The surface covered by this minibinder was a largely hydrophobic patch on a glutaredoxin domain-containing protein, built from helices and neighbouring loops and edged with acidic side chains. Every structure and outcome described here was computed, so each change in binding is a prediction and none is a measurement.

Target sequence: MDVVIYSRRDCLETAVMRDYLTRMGVDFRELAVDGDAGARLAWEDLDGQVTPLLVIDQRRIVRGLDLTRLDQIFGFIGC

Starting binder, 74 residues: SIITATAELKNGKIIPLQILRMKDADGKDVLYIAAKIESKAELLVVDLSDRPDASRSELIELAIAKARSEINNQ

A model of the two together, with the target as the first chain:
Amino acid sequence: MDVVIYSRRDCLETAVMRDYLTRMGVDFRELAVDGDAGARLAWEDLDGQVTPLLVIDQRRIVRGLDLTRLDQIFGFIGC
Amino acid sequence: SIITATAELKNGKIIPLQILRMKDADGKDVLYIAAKIESKAELLVVDLSDRPDASRSELIELAIAKARSEINNQ
């Protein structure tokens, strides 16, 4: 499973998402849209209006900090 | 609707805070707090389930108290 977070530095909502994924035992990588031009272009190509933006298996997108939807996707992994 | 505030620690340091009230993944009402300490933000969480009517100023005071309690180790 490939999980990517498009984020900005010092973003509280990204910190909350990071904490959630860590607690659920989900491995992920972060791409900083304010520090990497490739990340910014990829994020814009995904119609990136917000951060965090989560991409799962290059297919499923979660826009913003939507913990309800994250729980629907990952909710029983750590049980 | 992120609230910004500052906390003065016991040693006189001023810590910027970012504060967000929302429901967590289990549907519980919580206050998320990012406390910036030099190069790194620490994430703190306060349970709000017994304070459904907390005002903005009460949330700020809770965040400052939590930050002082968690960071003010010497």

In the starting model, the binder met the target mainly with its second, third and fourth strands. Binder residues Gln18, Leu20 and Ala34 gathered around target Leu12, with Gln18 also hydrogen bonding to its backbone. The binder's Tyr32 and Leu43 lay against target Val16, and its Lys36 formed a salt bridge with target Asp10. Further along, binder Met22 covered target Leu65 and Leu67, and binder Ala25 rested on target Tyr20. Each step made one mutation in the parent sequence, meaning the best binder so far, and was judged against it.

The first mutation, Tyr32Trp in the third strand, gave a far poorer predicted binder. The tyrosine had sat against target Val16, whereas the tryptophan variant could not be placed on the target with confidence. Tryptophan is still aromatic, so the trouble may have been its bulkier ring system or the missing hydroxyl.

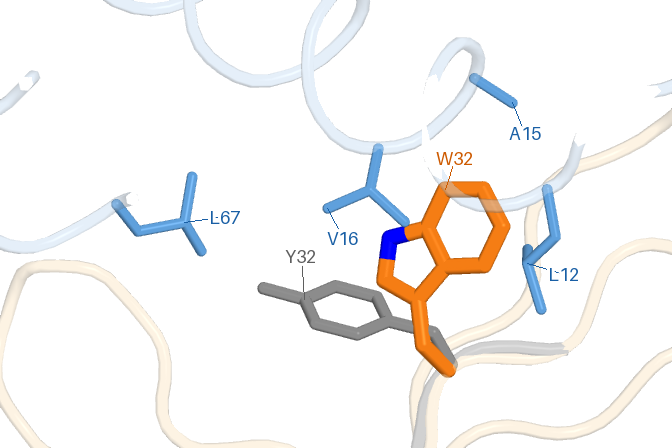
Tyr32Trp is laid onto the parent's pose near target Leu12, Ala15, Val16 and Leu67, with the old side chain gray, the new one orange and target residues blue. Each close-up shows one of several predicted models, with close polar atoms joined by dashes; the discussion ignores those that don't recur across predictions.

Ile33Met, one position along, was predicted to be harmless but no real help, and the parent sequence stayed. Both side chains only grazed target Leu12, although binder Ala34 lost its packing against that residue. A position so little involved in the interface could apparently accept another large hydrophobic residue.

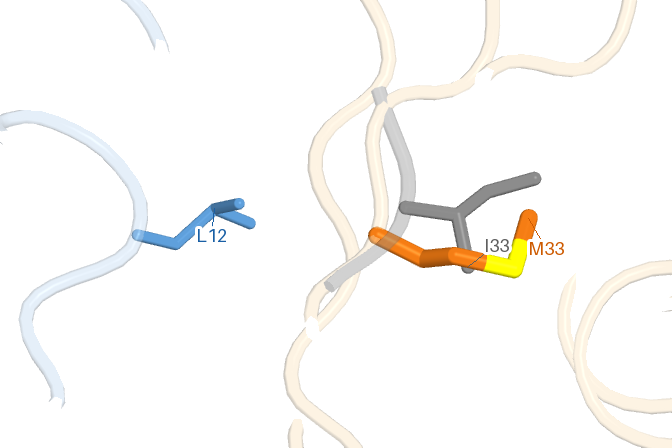
Ile33Met is shown beside target Leu12.

Leu20Ile, in the second strand, was expected to hurt. Leucine had leaned on target Leu12, and with its isomer the model found no reliable binding mode. Isoleucine branches closer to the backbone, which suggests that shape mattered here as well as hydrophobicity.

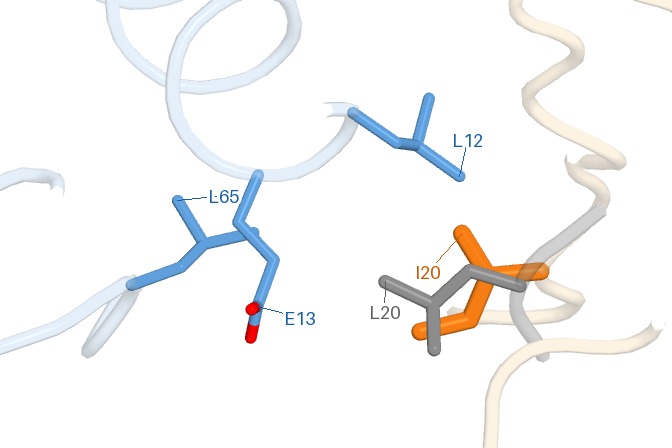
Leu20Ile is shown with target Leu12, Glu13 and Leu65.

With Ile33Ala, the modelled interface deteriorated. The isoleucine had hardly touched target Leu12, so lost contact does not explain why the binder's placement became uncertain. Since methionine was tolerated, a large side chain here may have supported the binder's own fold.

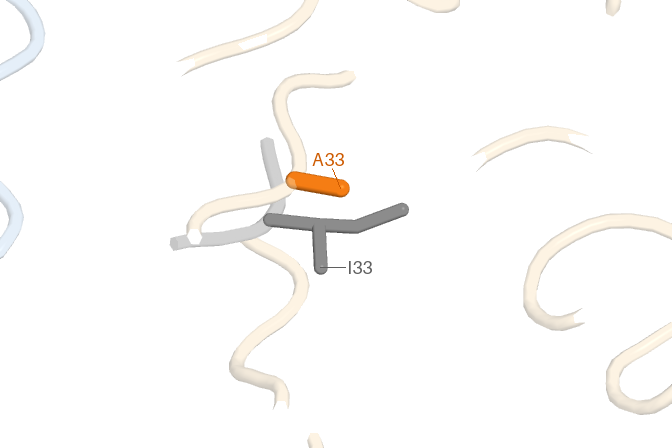
Ile33Ala is shown with no target residue near enough to be drawn.

Ile19Leu, in the second strand, left predicted binding about where it was and was not carried forward. Either residue just brushed target Leu12. The hydrogen bond from binder Gln18 to the backbone of that leucine dropped out, at no evident cost in this variant.

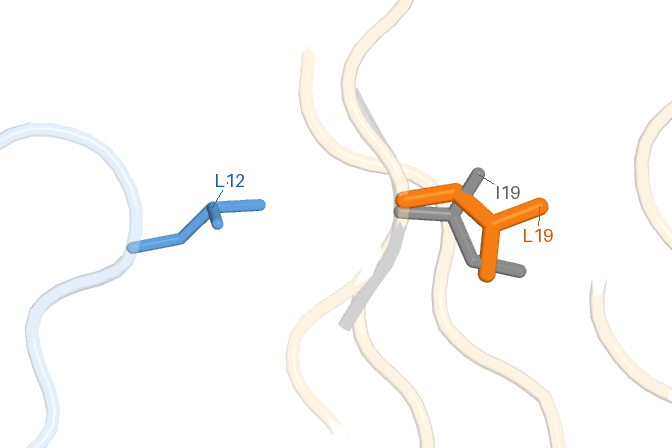
Ile19Leu is shown next to target Leu12.

Gln18Tyr was predicted to be very harmful. From the second strand, glutamine had both packed against target Leu12 and hydrogen bonded to its backbone, but tyrosine yielded no trustworthy complex. A rigid ring probably could not fit where a slim, flexible amide had approached the target's main chain.

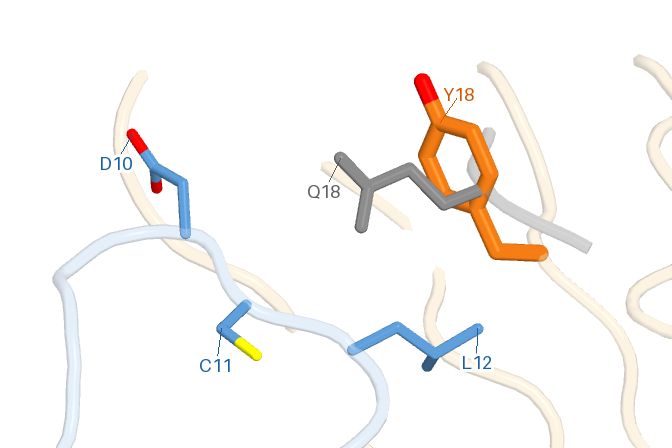
Gln18Tyr is shown with target Asp10, Cys11 and Leu12.

The next step, Tyr32Ile, produced a much poorer predicted binder. The ring's contact with target Val16 gave way to an uncertain arrangement of the two chains. With tryptophan also disfavoured, hydrophobicity alone seemed insufficient, and the site appeared to need something closer to tyrosine's reach and shape.

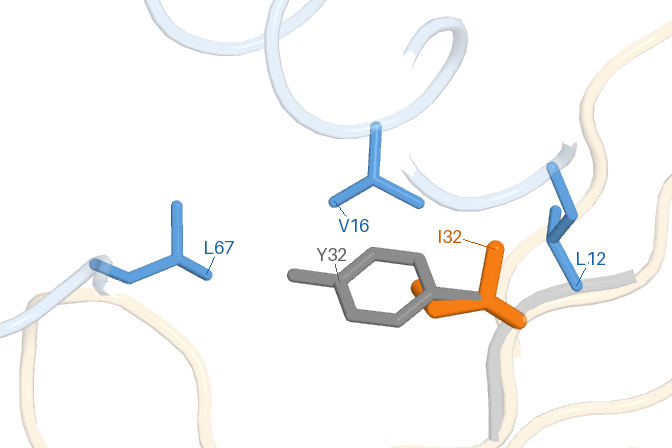
Tyr32Ile is laid onto the parent's pose beside target Leu12, Val16 and Leu67.

Leu43Glu, in the fourth strand, was expected to hurt badly. Leucine had spanned target Val16 and Asp19, while the glutamate variant had no dependable position on the target. A carboxylate there would probably lose water against the valine and be repelled by the aspartate.

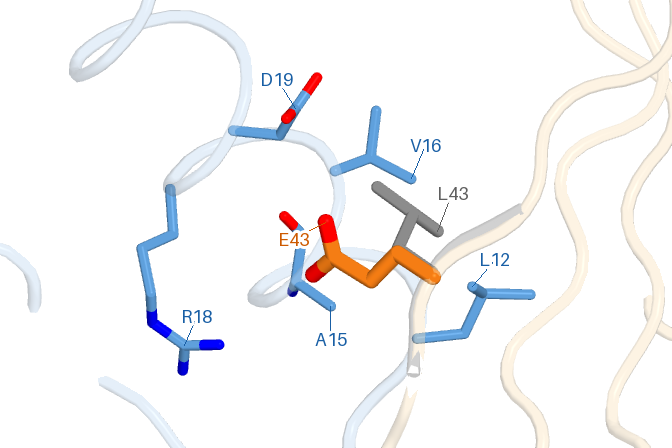
Leu43Glu is laid onto the parent's pose near target Leu12, Ala15, Val16, Arg18 and Asp19.

After Leu20His, the modelled interface deteriorated sharply. Where leucine had packed against target Leu12, histidine left the docking unresolved. A flat, polar imidazole is a poor substitute for an aliphatic side chain, and together with the isoleucine result this suggested a preference for both leucine's shape and its nonpolar character.

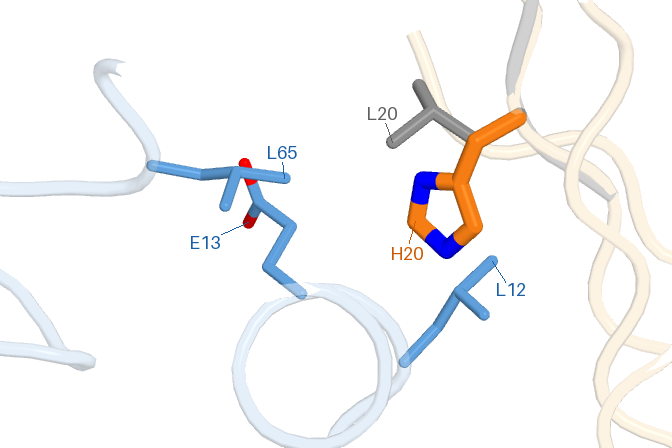
Leu20His is laid onto the parent's pose with target Leu12, Glu13 and Leu65.

Ala41Leu, in the fourth strand, made a far better predicted binder and became the parent sequence. Alanine had made no consistent contact with the target, but leucine reached the loop residues Asp10 and Cys11. The longer side chain probably filled vacant space beside the Lys36 salt bridge, extending the interface without giving up an existing contact.

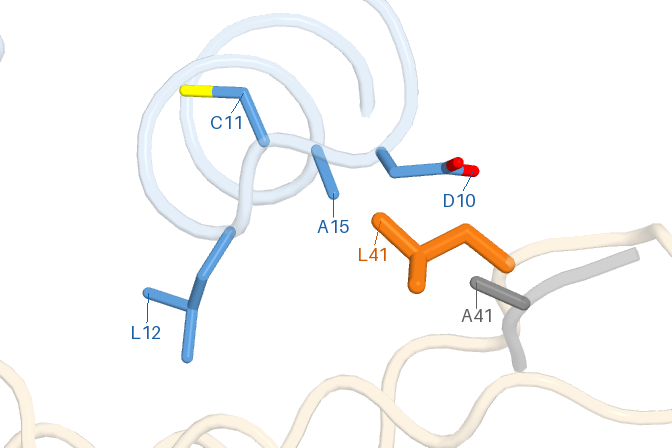
Ala41Leu is shown with target Asp10, Cys11, Leu12 and Ala15.

On this new parent, Ala25Pro was predicted to be harmful. Alanine, in a binder loop, had touched target Tyr20, and proline kept that contact while adding target Asp71. Proline may have constrained the loop unfavourably, or brought nonpolar atoms too close to a carboxylate that prefers water.

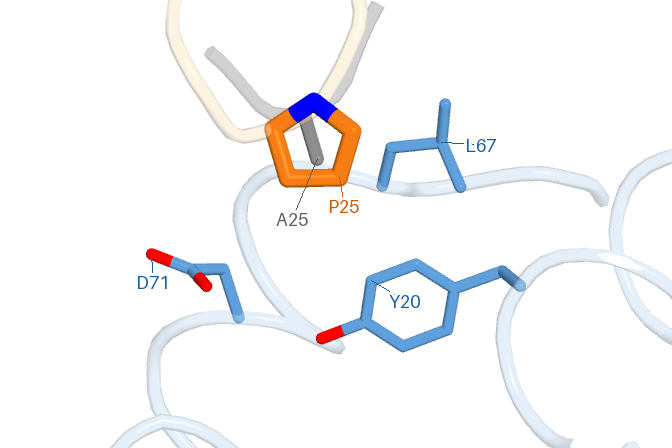
Ala25Pro is shown with target Tyr20, Leu67 and Asp71.

With Ala34Gly, in the third strand, the modelled interface improved, and the mutation joined Leu41 in the parent sequence. Alanine had pressed against target Leu12, whereas glycine scarcely met it. That target leucine now packed against binder Tyr32 and Leu41 and no longer against binder Leu20. Glycine usually costs a strand some stability, but removing the methyl group seems to have let Leu12 settle among larger neighbours.

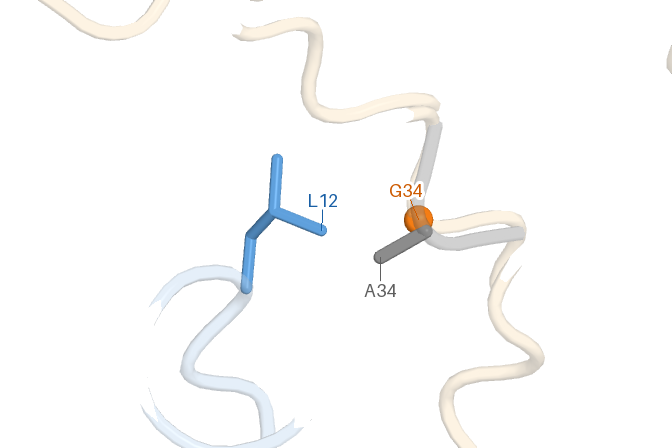
Ala34Gly is shown beside target Leu12.

Ala25Leu gave a poorer predicted binder than that doubly mutated parent. Leucine retained alanine's contact with target Tyr20 and also reached target Leu67 and Asp71. As with proline, more contact did not pay, perhaps because both replacements crowded the aspartate.

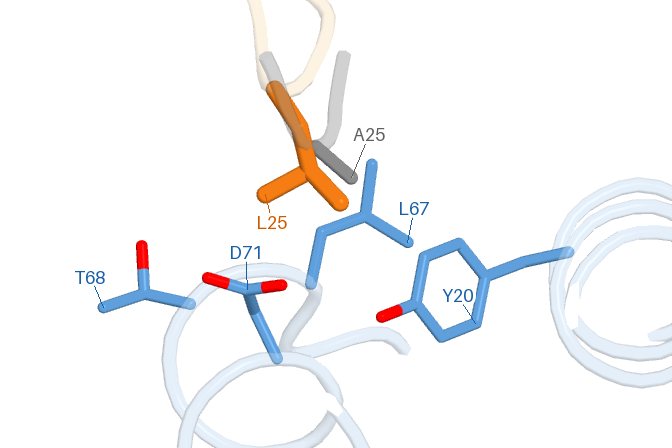
Ala25Leu is shown with target Tyr20, Leu67, Thr68 and Asp71.

Tyr32Glu was predicted to be severely harmful. Tyrosine by now lay against both Leu12 and Val16 of the target, and no convincing complex emerged with glutamate. The likely cost was losing the ring while putting a charge against two hydrophobic side chains.

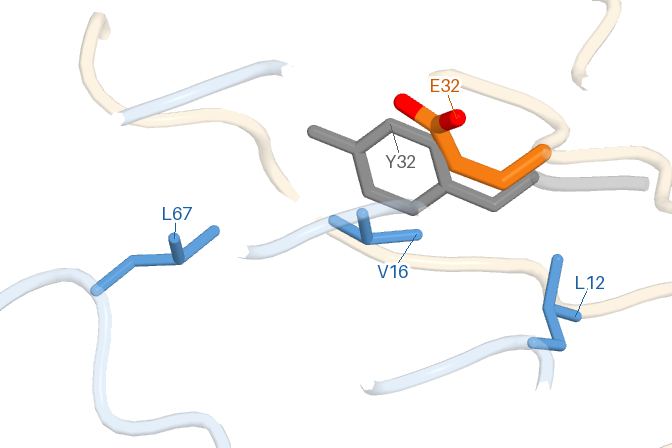
Tyr32Glu is shown with target Leu12, Val16 and Leu67.

Gln18Phe was expected to hurt. In the current parent, glutamine hydrogen bonded to the backbone of target Asp10 as well as Leu12. Phenylalanine still packed against Leu12 but could make neither bond, and binder Tyr32 lost its own contact with that leucine. Nonpolar packing apparently did not make up for the amide.

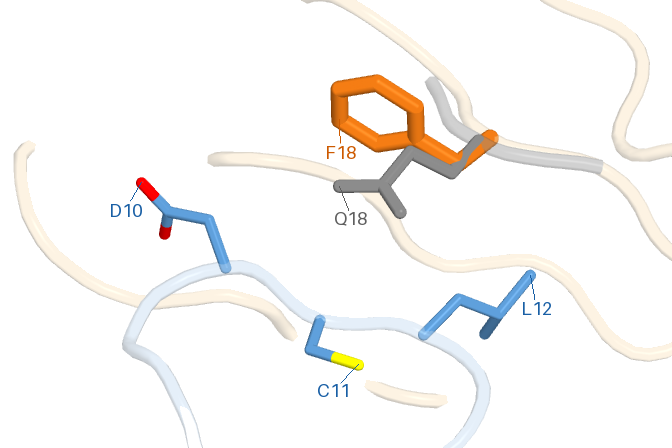
Gln18Phe is shown with target Asp10, Cys11 and Leu12.

Under Gln18Met, the modelled interface also deteriorated. Methionine stayed against target Leu12, but the backbone hydrogen bonds disappeared, as did the contact between binder Tyr32 and that leucine. Because methionine is flexible and close to glutamine in size, this pointed to the polar amide, which all three replacements lacked, as the useful feature.

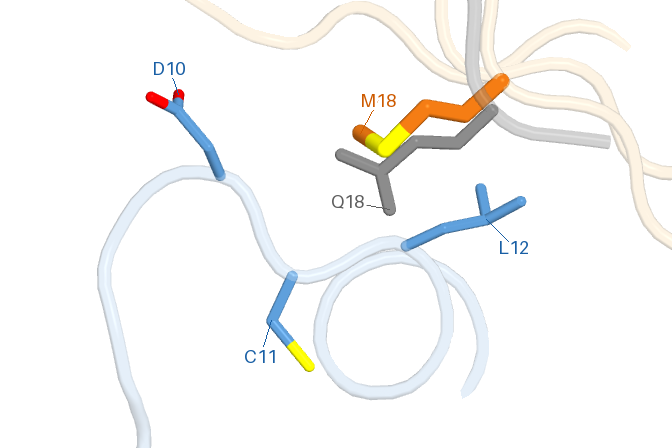
Gln18Met is shown with target Asp10, Cys11 and Leu12.

Tyr32Lys resulted in a far poorer predicted binder. In place of tyrosine's packing against target Leu12 and Val16, there was no well-defined bound arrangement. Neither charge was accepted here, nor were the two hydrophobic alternatives, which argued for a specific fit of the tyrosine.

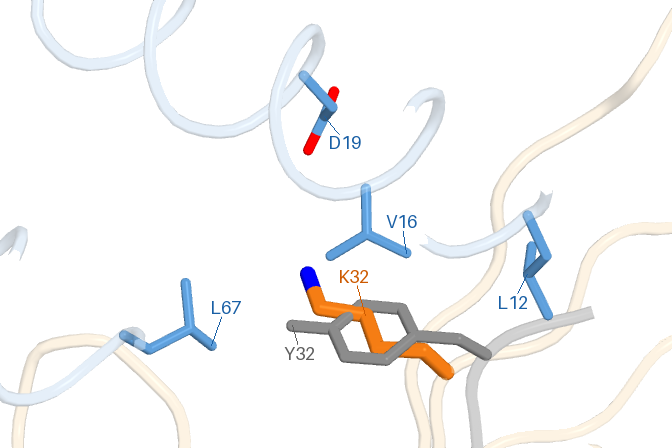
Tyr32Lys is shown with target Leu12, Val16, Asp19 and Leu67.

Asp24Val, at the end of the second strand, was predicted to be harmful. Aspartate and valine alike only skimmed target Leu67, but neighbouring binder Ala25 lost its contact with target Tyr20. Aspartate often stabilises turns, so the effect may have come indirectly through the shape of the adjoining loop.

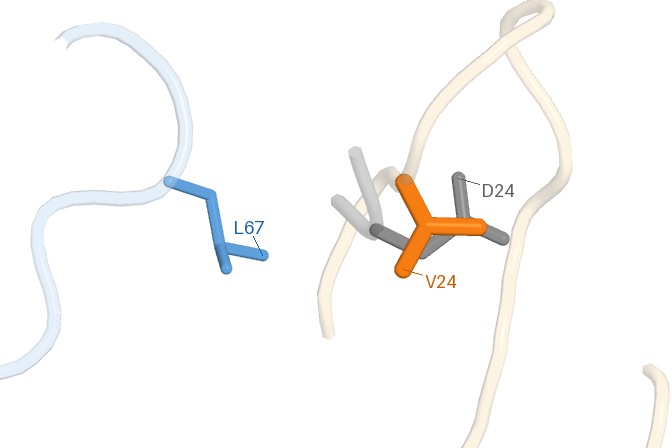
Asp24Val is shown near target Leu67.

The best design overall carried Ala41Leu and Ala34Gly. It was a far better predicted binder than the starting sequence, and its interface, which also included binder Ile2 against target Glu13, was modelled with confidence.

Final sequence: SIITATAELKNGKIIPLQILRMKDADGKDVLYIGAKIESKLELLVVDLSDRPDASRSELIELAIAKARSEINNQ

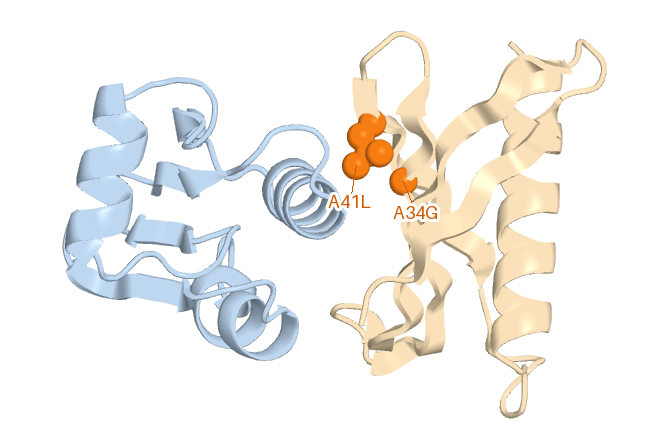
The whole final complex is shown with the target pale blue, the binder pale orange and the side chains that differ from the start as orange spheres.

Taken together, the predictions favoured a binder that fitted closely around target Leu12 and Val16. That meant tyrosine at binder position 32 against both residues, leucine at 41 reaching target Asp10, Cys11 and Leu12, and glycine at 34, apparently to leave room. They favoured glutamine at 18, whose amide could bond to the target backbone, and leucine over an acid at 43, beside target Val16 and Asp19. Leucine was also preferred at 20, although that was tested only before Gly34 rearranged the packing. Binder Met22 and the Lys36 salt bridge were present in both the starting and final interfaces, but were never varied.

The predictions disfavoured charges facing the hydrophobic centre, every tested replacement of binder Tyr32, and aromatic or nonpolar substitutes for Gln18. Towards the edge, they preferred a small alanine at 25 to residues that reached target Asp71. Even positions that hardly met the target had preferences, with aspartate favoured over valine at 24 and a large hydrophobic side chain over alanine at 33.